# Antibody Fv variants against a Cytophagales chemoreceptor zinc-binding domain-containing protein

The binder covered two helical stretches and a short adjoining loop on its target, a chemoreceptor zinc-binding domain-containing protein from Cytophagales. This surface mixed aromatic and aliphatic side chains with polar and charged ones. All structures and binding outcomes here were computed, and none was measured in the lab.

Target sequence: MNSQELKQDFESARIRHVHFKSRLRSFLFGNGGDEELLRDPELCSLGQWITSQLRGSGPYAHLPEARRFDQEHVRMHREASRLIDLYQAGRADEALTGFGPLQELADEMVGLLQTMEAKLRTEA

Starting Fv: VH: QVQLQQSGPRLVRPSQTLSLTCAISGDSVSNRKVFWSWIRQSPSRGLEWLGRTYYRSSWKNDYAVSVKSRITVNPDTSRNQFTLQLNSVTPEDTALYYCARVTVLDLAFDIWGQGTLVTVSS VL: QSALTQPASVSGSPGQSITISCTGTSSDPILLVFVSWYQQHPDKAPKVLLYEVKERPSGVSSRFSGSKSGNTASLTISGLQAEDQADYHCSSLASVKSMVFGGGTKLTVL

Predicted complex (target, then binder):
């Protein structure tokens, strides 16, 4: 994979990551949306990228950060499910307090993407 | 680009109703991803959030406790604007009034109107 | 009586770093989860510098940074410049249905 293709692939992962955060926030402010995409890591677009690129015979599956990124993504969906449960139980203020920890997970995941992209550039 | 343009009278007598308008360009007042807000500023109170209007499945309002009994914020979809009405004003309502947008994504006042200084005096 | 407390004033010399604090006055756990910071020059509307504690909008200098520890959020301005002389305000959700501002901080650049 050349440097330009690598950059484009990792940028697509960053975009999918931002989309998840935006949809969760919108859902918790009453805008609706597809709850299953927020709860199930296998259904979200970032989860599909993880499956194809970071698992099994995927091009980045050999990196230790690939397993860490995958685990943090699953944890992020677990936390999102907890916040959705609170929201649906009428405890919206408590649900919104969970965005601090979610932002910390999201920042760590962006750092892992940056580290993986940098390592792959040196392997070329 | 989103812009907010304010209008309304600058002098209001005590006990009357203060009315201001905020016209929106580059966005829709019925945008479901935002809140449309009124804020005022005075030397003694600093910036004070007054309330907001927003559309989800229906129009909603939230108001600051300090003004809740006197305030109404209304959307006007045909003119793409929203208004502030504050009833029974006193000289303590003298302030620089701003309208502002909050996006759900940022939860911050990202676009502000130019401000309208309203004086309440006899 | 704001739920957020800021120092009334801070000062610094050009090139220095300064920090402005924003402290919650209650134990409400929603306070300071969604902190935003605004710069206001005289006779101008406030302008957003940071949202969600530390995120910079496009076009805001990386000299402005944000952090939070416990019940206090902080705005740090590095490489202080004369044009940074302004009022600075913090804001937060106070509940799912309300927002609140700190009392504001006047920054003087000596």
């Amino acid at each position: 994979m050349n440097s330009q293709e690598l950059k484009q692939d990792f940028e697509s992962a960053r975009i999918r990551h931002v989309h998840f955060k935006s949809r969760l926030r919108s859902f918790l402010f009453g805008n609706g949306g597809d709850e299953e995409l927020l709860r199930d890591p296998e259904l979200c677009s970032l989860g599909q990228w993880i499956t194809s690129q970071l698992r099994g015979s995927g091009p980045y599956a050999h990196l230790p950060e690939a397993r860490r990124f995958d685990q943090e993504h699953v944890r992020m969906h677990r936390e999102a499910s907890r916040l959705i449960d609170l929201y649906q139980a009428g405890r919206a203020d408590e649900a919104l307090t969970g965005f601090g920890p979610l932002q910390e997970l999201a920042d760590e995941m962006v750092g892992l993407l940056q580290t993986m992209e940098a390592k792959l550039r040196t392997e070329a | 680009q989103v812009q907010l343009q304010q209008s309304g009278p600058r002098l209001v007598r005590p006990s009357q109703t203060l009315s201001l308008t905020c016209a929106i360009s580059g966005d829709s007042v019925s945008n479901r991803k935002v809140f449309w807000s009124w804020i005022r500023q005075s030397p003694s109170r600093g910036l004070e959030w007054l309330g907001r209007t927003y559309y989800r499945s229906s129009w909603k309002n939230d108001y600051a406790v300090s003004v809740k009994s006197r305030i109404t914020v209304n959307p006007d979809t045909s003119r793409n604007q929203f208004t502030l009405q504050l009833n029974s004003v006193t000289p303590e309502d003298t302030a620089l009034y701003y309208c502002a947008r909050v996006t759900v994504l940022d939860l911050a006042f990202d676009i502000w109107g130019q401000g309208t200084l309203v004086t309440v005096s006899s | 009586q704001s739920a957020l407390t800021q120092p009334a004033s801070v000062s610094g010399s050009p090139g220095q770093s300064i920090t402005i604090s924003c402290t919650g006055t209650s134990s409400d756990p929603i306070l300071l989860v969604f902190v935003s910071w605004y710069q206001q020059h005289p006779d101008k509307a406030p302008k957003v510098l940071l949202y969600e504690v530390k995120e910079r909008p496009s076009g805001v200098s990386s000299r402005f940074s944000g952090s939070k520890s416990g019940n206090t959020a902080s705005l740090t301005i590095s490489g202080l410049q004369a044009e940074d002389q302004a009022d600075y305000h913090c804001s937060s959700l106070a509940s799912v249905k309300s927002m609140v501002f700190g009392g504001g901080t006047k920054l003087t650049v000596l």

Numbering runs sequentially along each chain and follows no antibody scheme. In the starting model, the heavy chain covered target S22, R25 and F29 on the first stretch, plus loop residues G30 and N31. The light chain lay mostly along the second, from target A92 to D107. Each mutant was built on and compared with the working design, the best one up to that point.

## 1. Light-chain I30L+V96R

With I30L+V96R, the binder was expected to bind less tightly. Light-chain I30, in CDR-L1, had rested against target D93, L96 and T97. Light-chain V96, in CDR-L3, had contacted target F29, A92, D93 and L96, with a backbone hydrogen bond to D93. The mutant could not be placed reliably. A long, charged arginine may have suited that largely nonpolar patch poorly, though this pair did not separate the changes. Neither was kept.

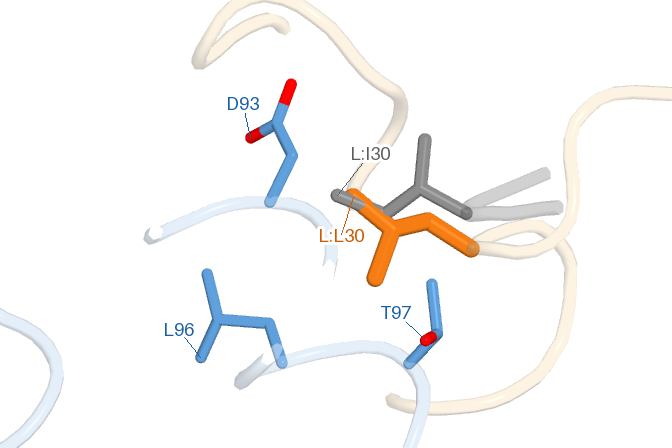
Light-chain I30L is shown with the old side chain in gray, the new one in orange and target D93, L96 and T97 in blue. These views use one predicted model apiece and draw its polar contacts as dashes; the description keeps to bonds found in a majority of the models.

## 2. Light-chain V33L+S95D

Predicted affinity after V33L+S95D was sharply reduced. Light-chain V33, in CDR-L1, had grazed target L96, T97, F99 and G100, while light-chain S95, in CDR-L3, had just reached target D93. No dependable complex emerged. Leucine may have crowded the helix, or the new aspartate may have repelled D93. The starting Fv remained the working design.

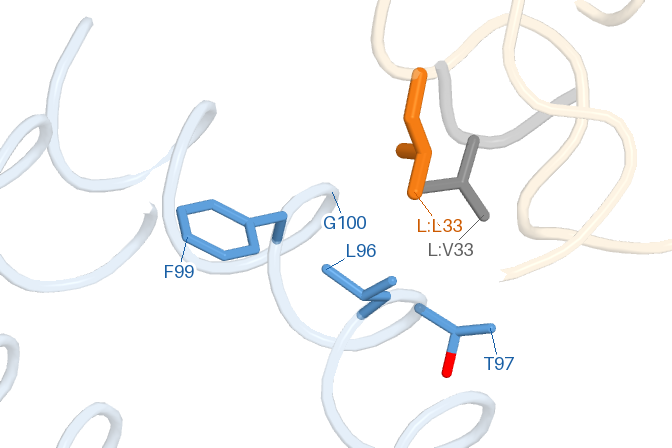
Light-chain V33L is shown beside target L96, T97, F99 and G100.

## 3. Light-chain E55N

With E55N, modelled binding came out about equal to that of the working design. Light-chain E55, in CDR-L2, had sat near the similarly charged target D107, whereas asparagine made no consistent contact. Light-chain E52 gained a salt bridge to target K21 and light-chain F34 reached target R25, but heavy-chain R56 lost its hydrogen bond to target N31. Removing the apparent repulsion brought no net benefit, and the change was dropped.

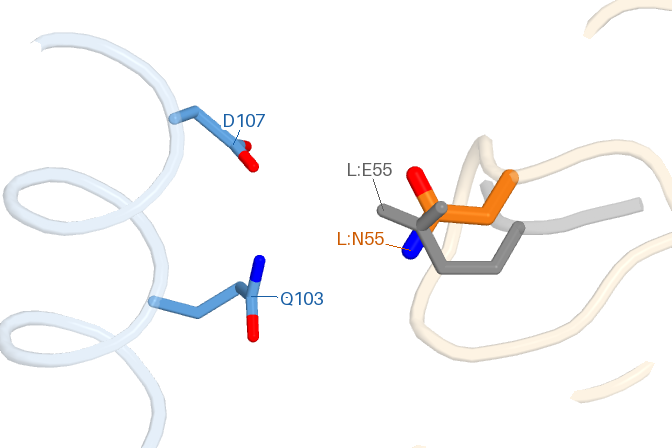
Light-chain E55N is shown near target Q103 and D107.

## 4. Heavy-chain L105E + light-chain I30L

With L105E+I30L in place, the target was predicted to be engaged better. Heavy-chain L105, in CDR-H3, had leaned on target S22 and made a backbone hydrogen bond to target R25. Glutamate preserved both contacts and added a hydrogen bond to S22, whose hydroxyl is a natural partner for a carboxylate. Light-chain L30 touched only target L96, giving up D93 and T97.

Nearby, heavy-chain V104 gained a backbone hydrogen bond to target R25, while heavy-chain R56 lost its bond to the backbone of target F29. The S22 bond was a plausible source of the gain, but neither change was tested alone. Both were carried forward.

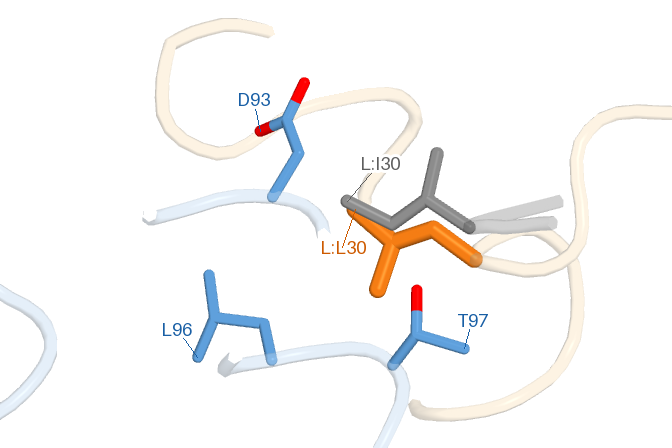
Light-chain I30L is shown against target D93, L96 and T97.

## 5. Light-chain L30F

The L30F mutant had far lower computed affinity than the working design. Leucine had contacted target L96, and with phenylalanine the model found no trustworthy binding arrangement. Since both isoleucine and leucine had fitted here, the rigid ring was probably too bulky or wrongly shaped for this part of the helix. Leucine stayed.

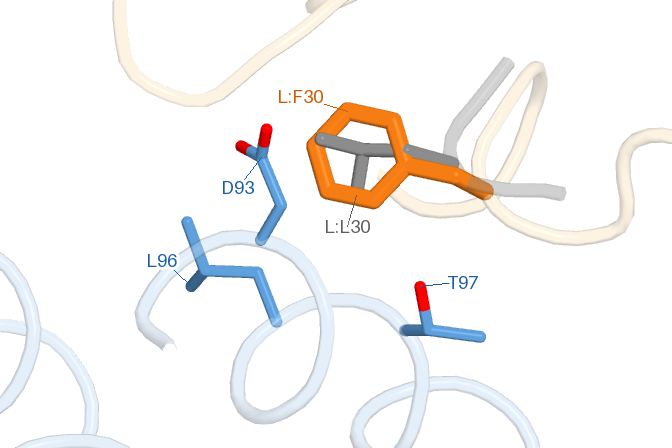
Light-chain L30F is shown with target D93, L96 and T97.

## 6. Heavy-chain V104I

With V104I, the binder was expected to bind more tightly. This CDR-H3 valine had contacted target R25, S26 and F29, with a backbone hydrogen bond to R25. Isoleucine retained only the packing against R25 and F29, and heavy-chain R56 switched its hydrogen bond from target N31 to the F29 backbone. The extra carbon may have filled the space beside F29 more snugly, although the contacts alone did not explain the gain. The change joined the working design.

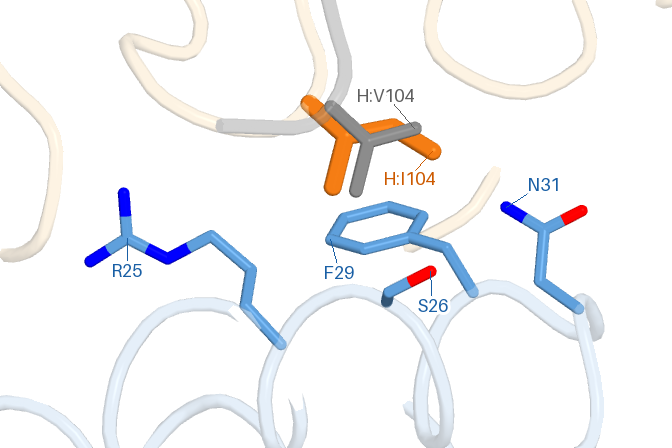
Heavy-chain V104I is shown among target R25, S26, F29 and N31.

## 7. Heavy-chain D106Q+L107Y

Predicted affinity after D106Q+L107Y fell steeply. In CDR-H3, D106 had brushed target R25 and L107 had lain against target F29. The mutant's position on the target was uncertain. Tyrosine may have been too large beside F29, or losing a negative charge near R25 may have mattered. The pair was discarded.

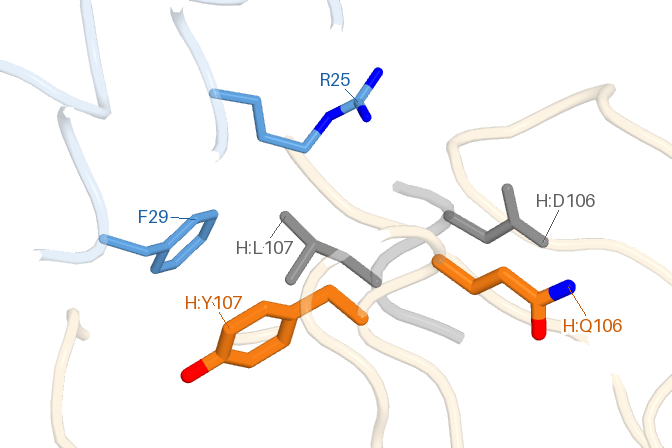
Heavy-chain D106Q+L107Y is shown beside target R25 and F29.

## 8. Heavy-chain I104W + light-chain F34D

With I104W+F34D, computed binding came out much weaker. Heavy-chain I104 had packed against target R25 and F29, and light-chain F34, in CDR-L1, against target L96 and F99. With no reliable structure for the mutant, two explanations remained open: tryptophan crowding the first helix, or aspartate putting a charge against hydrophobic residues on the second. The working design was unchanged.

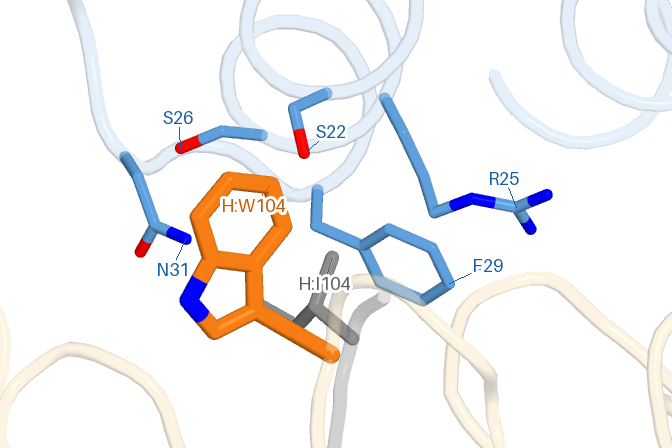
Heavy-chain I104W is shown with target S22, R25, S26, F29 and N31.

## 9. Heavy-chain I104F

With I104F in place, the target was predicted to be engaged less well. Phenylalanine still met target F29 but contacted N31 in place of R25. Heavy-chain R32 lost its backbone hydrogen bond to target N31, and heavy-chain R56 traded its bond to the F29 backbone for one to N31. New contacts from heavy-chain L107 to target R25 and light-chain L93 to target F29 did not compensate. The ring seemed to disturb the bonding around the target loop, and isoleucine was retained.

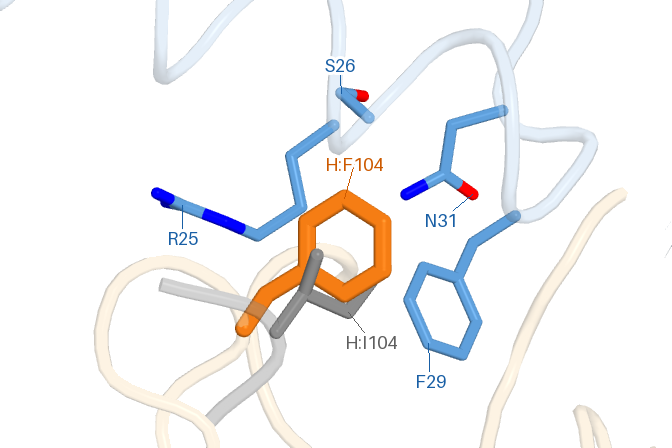
Heavy-chain I104F is shown among target R25, S26, F29 and N31.

## 10. Heavy-chain L107I + light-chain D28N

The L107I+D28N mutant had higher predicted affinity. Heavy-chain I107 contacted target F29 as leucine had, and light-chain L93 now settled against that ring too. Light-chain position 28, in CDR-L1, had no stable target contact before or after. Isoleucine's different branching may have improved the fit around F29, but an indirect effect of D28N could not be excluded. Both changes were kept.

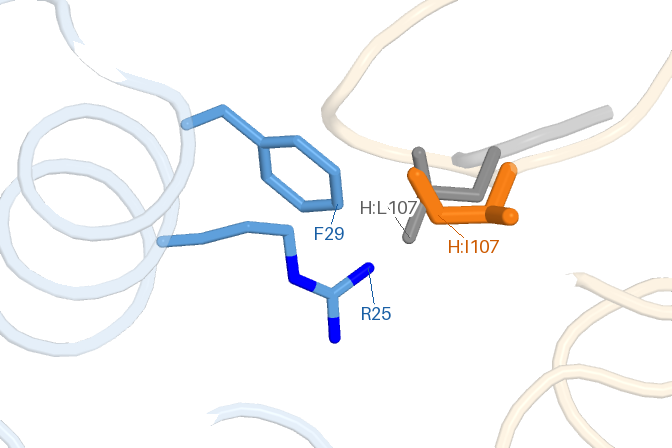
Heavy-chain L107I is shown next to target R25 and F29.

## 11. Heavy-chain D106E + light-chain L93F

With D106E+L93F, tighter binding was expected. Light-chain F93, in CDR-L3, kept leucine's contact with target F29, now pairing two aromatic rings. Heavy-chain E106 made no steady contact, where aspartate had skimmed target R25. Heavy-chain I104 shifted its packing from target R25 to S26, and heavy-chain E105 lost its backbone hydrogen bond to R25. Aromatic packing may have helped, but its contribution was not isolated. Both changes entered the working design.

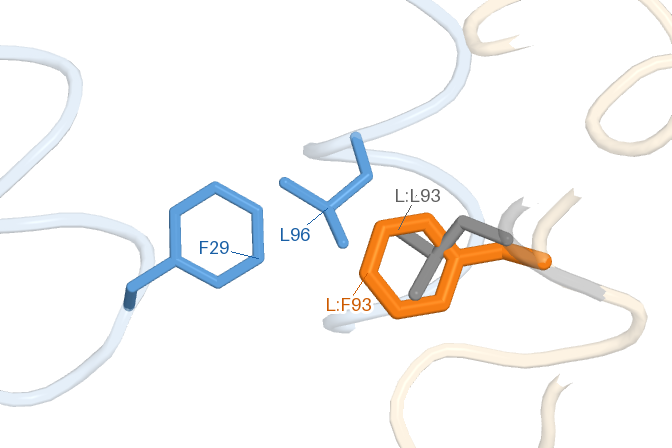
Light-chain L93F is shown with target F29 and L96.

## 12. Heavy-chain E105D + light-chain V96I

Computed affinity after E105D+V96I was essentially unchanged. The shorter heavy-chain D105 still hydrogen-bonded to target S22 but no longer packed against it. Light-chain I96 reproduced valine's contacts with target A92 and L96 and its backbone hydrogen bond to target D93. These conservative changes apparently preserved what mattered, and neither was adopted.

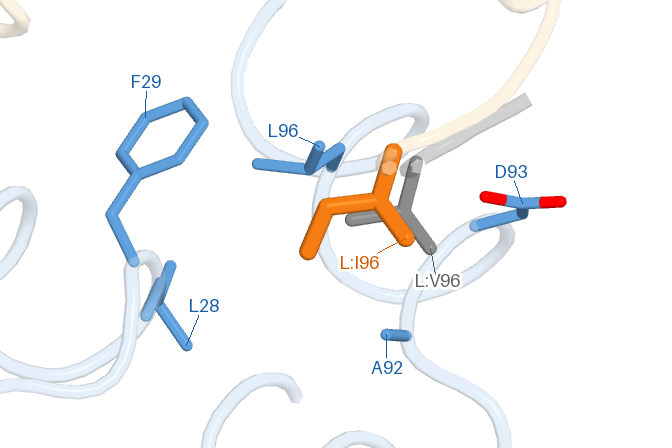
Light-chain V96I is shown near target L28, F29, A92, D93 and L96.

## 13. Heavy-chain R32Q + light-chain V33N

With R32Q+V33N, modelled binding came out far weaker. Heavy-chain R32, in CDR-H1, had bonded to target N31 through its backbone, and glutamine also hydrogen-bonded to N31. Light-chain V33 had by now been packing against target T97 and F99, whereas asparagine bonded to the backbone of target L96 and T97. Those bonds may not have repaid the lost packing and the cost of stripping water from an amide, though R32Q could also have contributed. The pair was rejected.

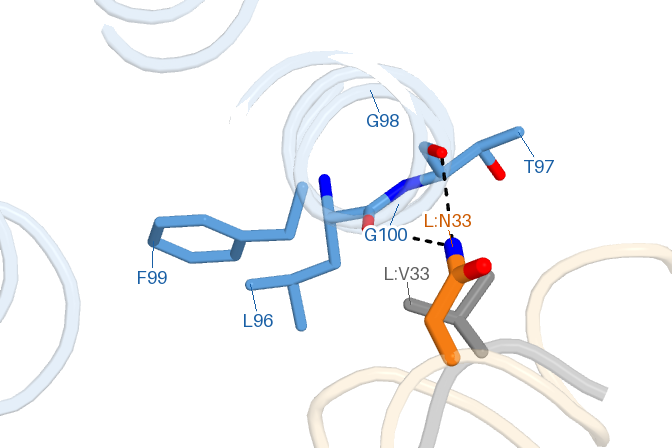
Light-chain V33N is shown along target L96, T97, G98, F99 and G100.

## 14. Heavy-chain E105D + light-chain F93V

With E105D+F93V in place, the target was predicted to be engaged about as well as before. Heavy-chain D105 kept the hydrogen bond to target S22, lost the packing there and added a backbone bond to target R25. Light-chain V93 scarcely reached target F29.

Heavy-chain I104 and I107 gained packing against target R25, although I104 lost its backbone bond there. Heavy-chain R56 left target F29 and G30 to bond with N31. These shifts may have offset one another, suggesting that a ring at light-chain 93 was not essential. Neither change was carried forward.

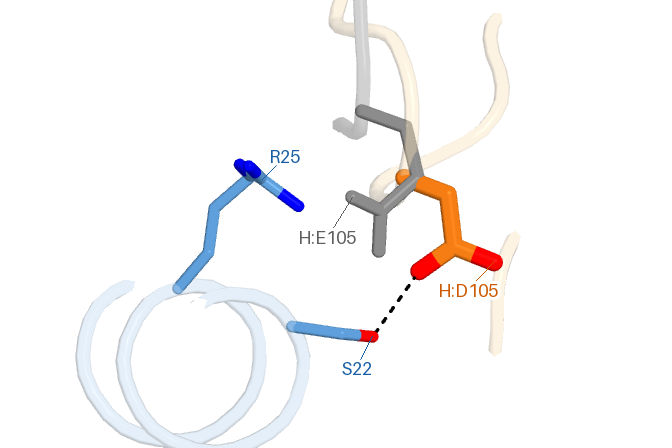
Heavy-chain E105D is shown beside target S22 and R25.

## The resulting design

Mutant 11 was the best overall, with a confidently modelled interface and far better predicted binding than the start. It carried heavy-chain V104I+L105E+D106E+L107I and light-chain D28N+I30L+L93F.

Final Fv: VH: QVQLQQSGPRLVRPSQTLSLTCAISGDSVSNRKVFWSWIRQSPSRGLEWLGRTYYRSSWKNDYAVSVKSRITVNPDTSRNQFTLQLNSVTPEDTALYYCARVTIEEIAFDIWGQGTLVTVSS VL: QSALTQPASVSGSPGQSITISCTGTSSNPLLLVFVSWYQQHPDKAPKVLLYEVKERPSGVSSRFSGSKSGNTASLTISGLQAEDQADYHCSSFASVKSMVFGGGTKLTVL

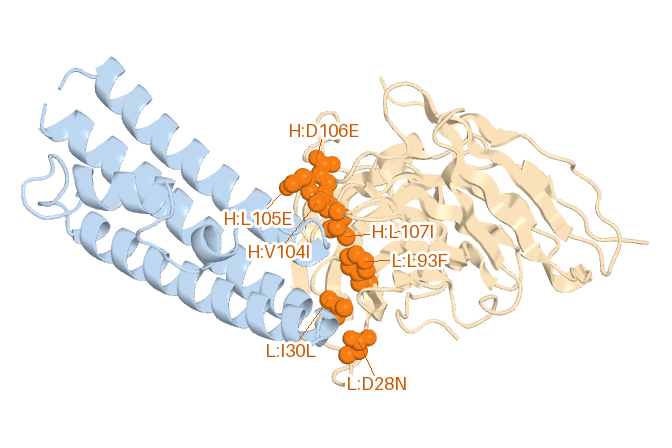
The final complex is shown with the target in pale blue, the binder in pale orange and side chains that differ from the start as orange spheres.

## What the target wanted from a binder

The predictions favored a hydrophobic enclosure for target F29, formed by heavy-chain F35, I104 and I107 and light-chain F93. Isoleucine outperformed both valine and phenylalanine at heavy-chain 104. On the second helix, they favored compact aliphatic side chains at light-chain 30, 33 and 96, with light-chain F34 against target L96 and F99.

The favored designs surrounded this core with polar contacts. Either acidic residue at heavy-chain 105 bonded to target S22, and heavy-chain R32 and R56 held the region from target F29 to N31. Light-chain E52 and K54 formed salt bridges with target R25 and D107, respectively.

The clearest change to avoid was phenylalanine at light-chain 30 or heavy-chain 104. On evidence from paired changes only, the predictions also disfavored large aromatics at heavy-chain 107, charges at light-chain 34, 95 or 96, and a longer or polar side chain at light-chain 33.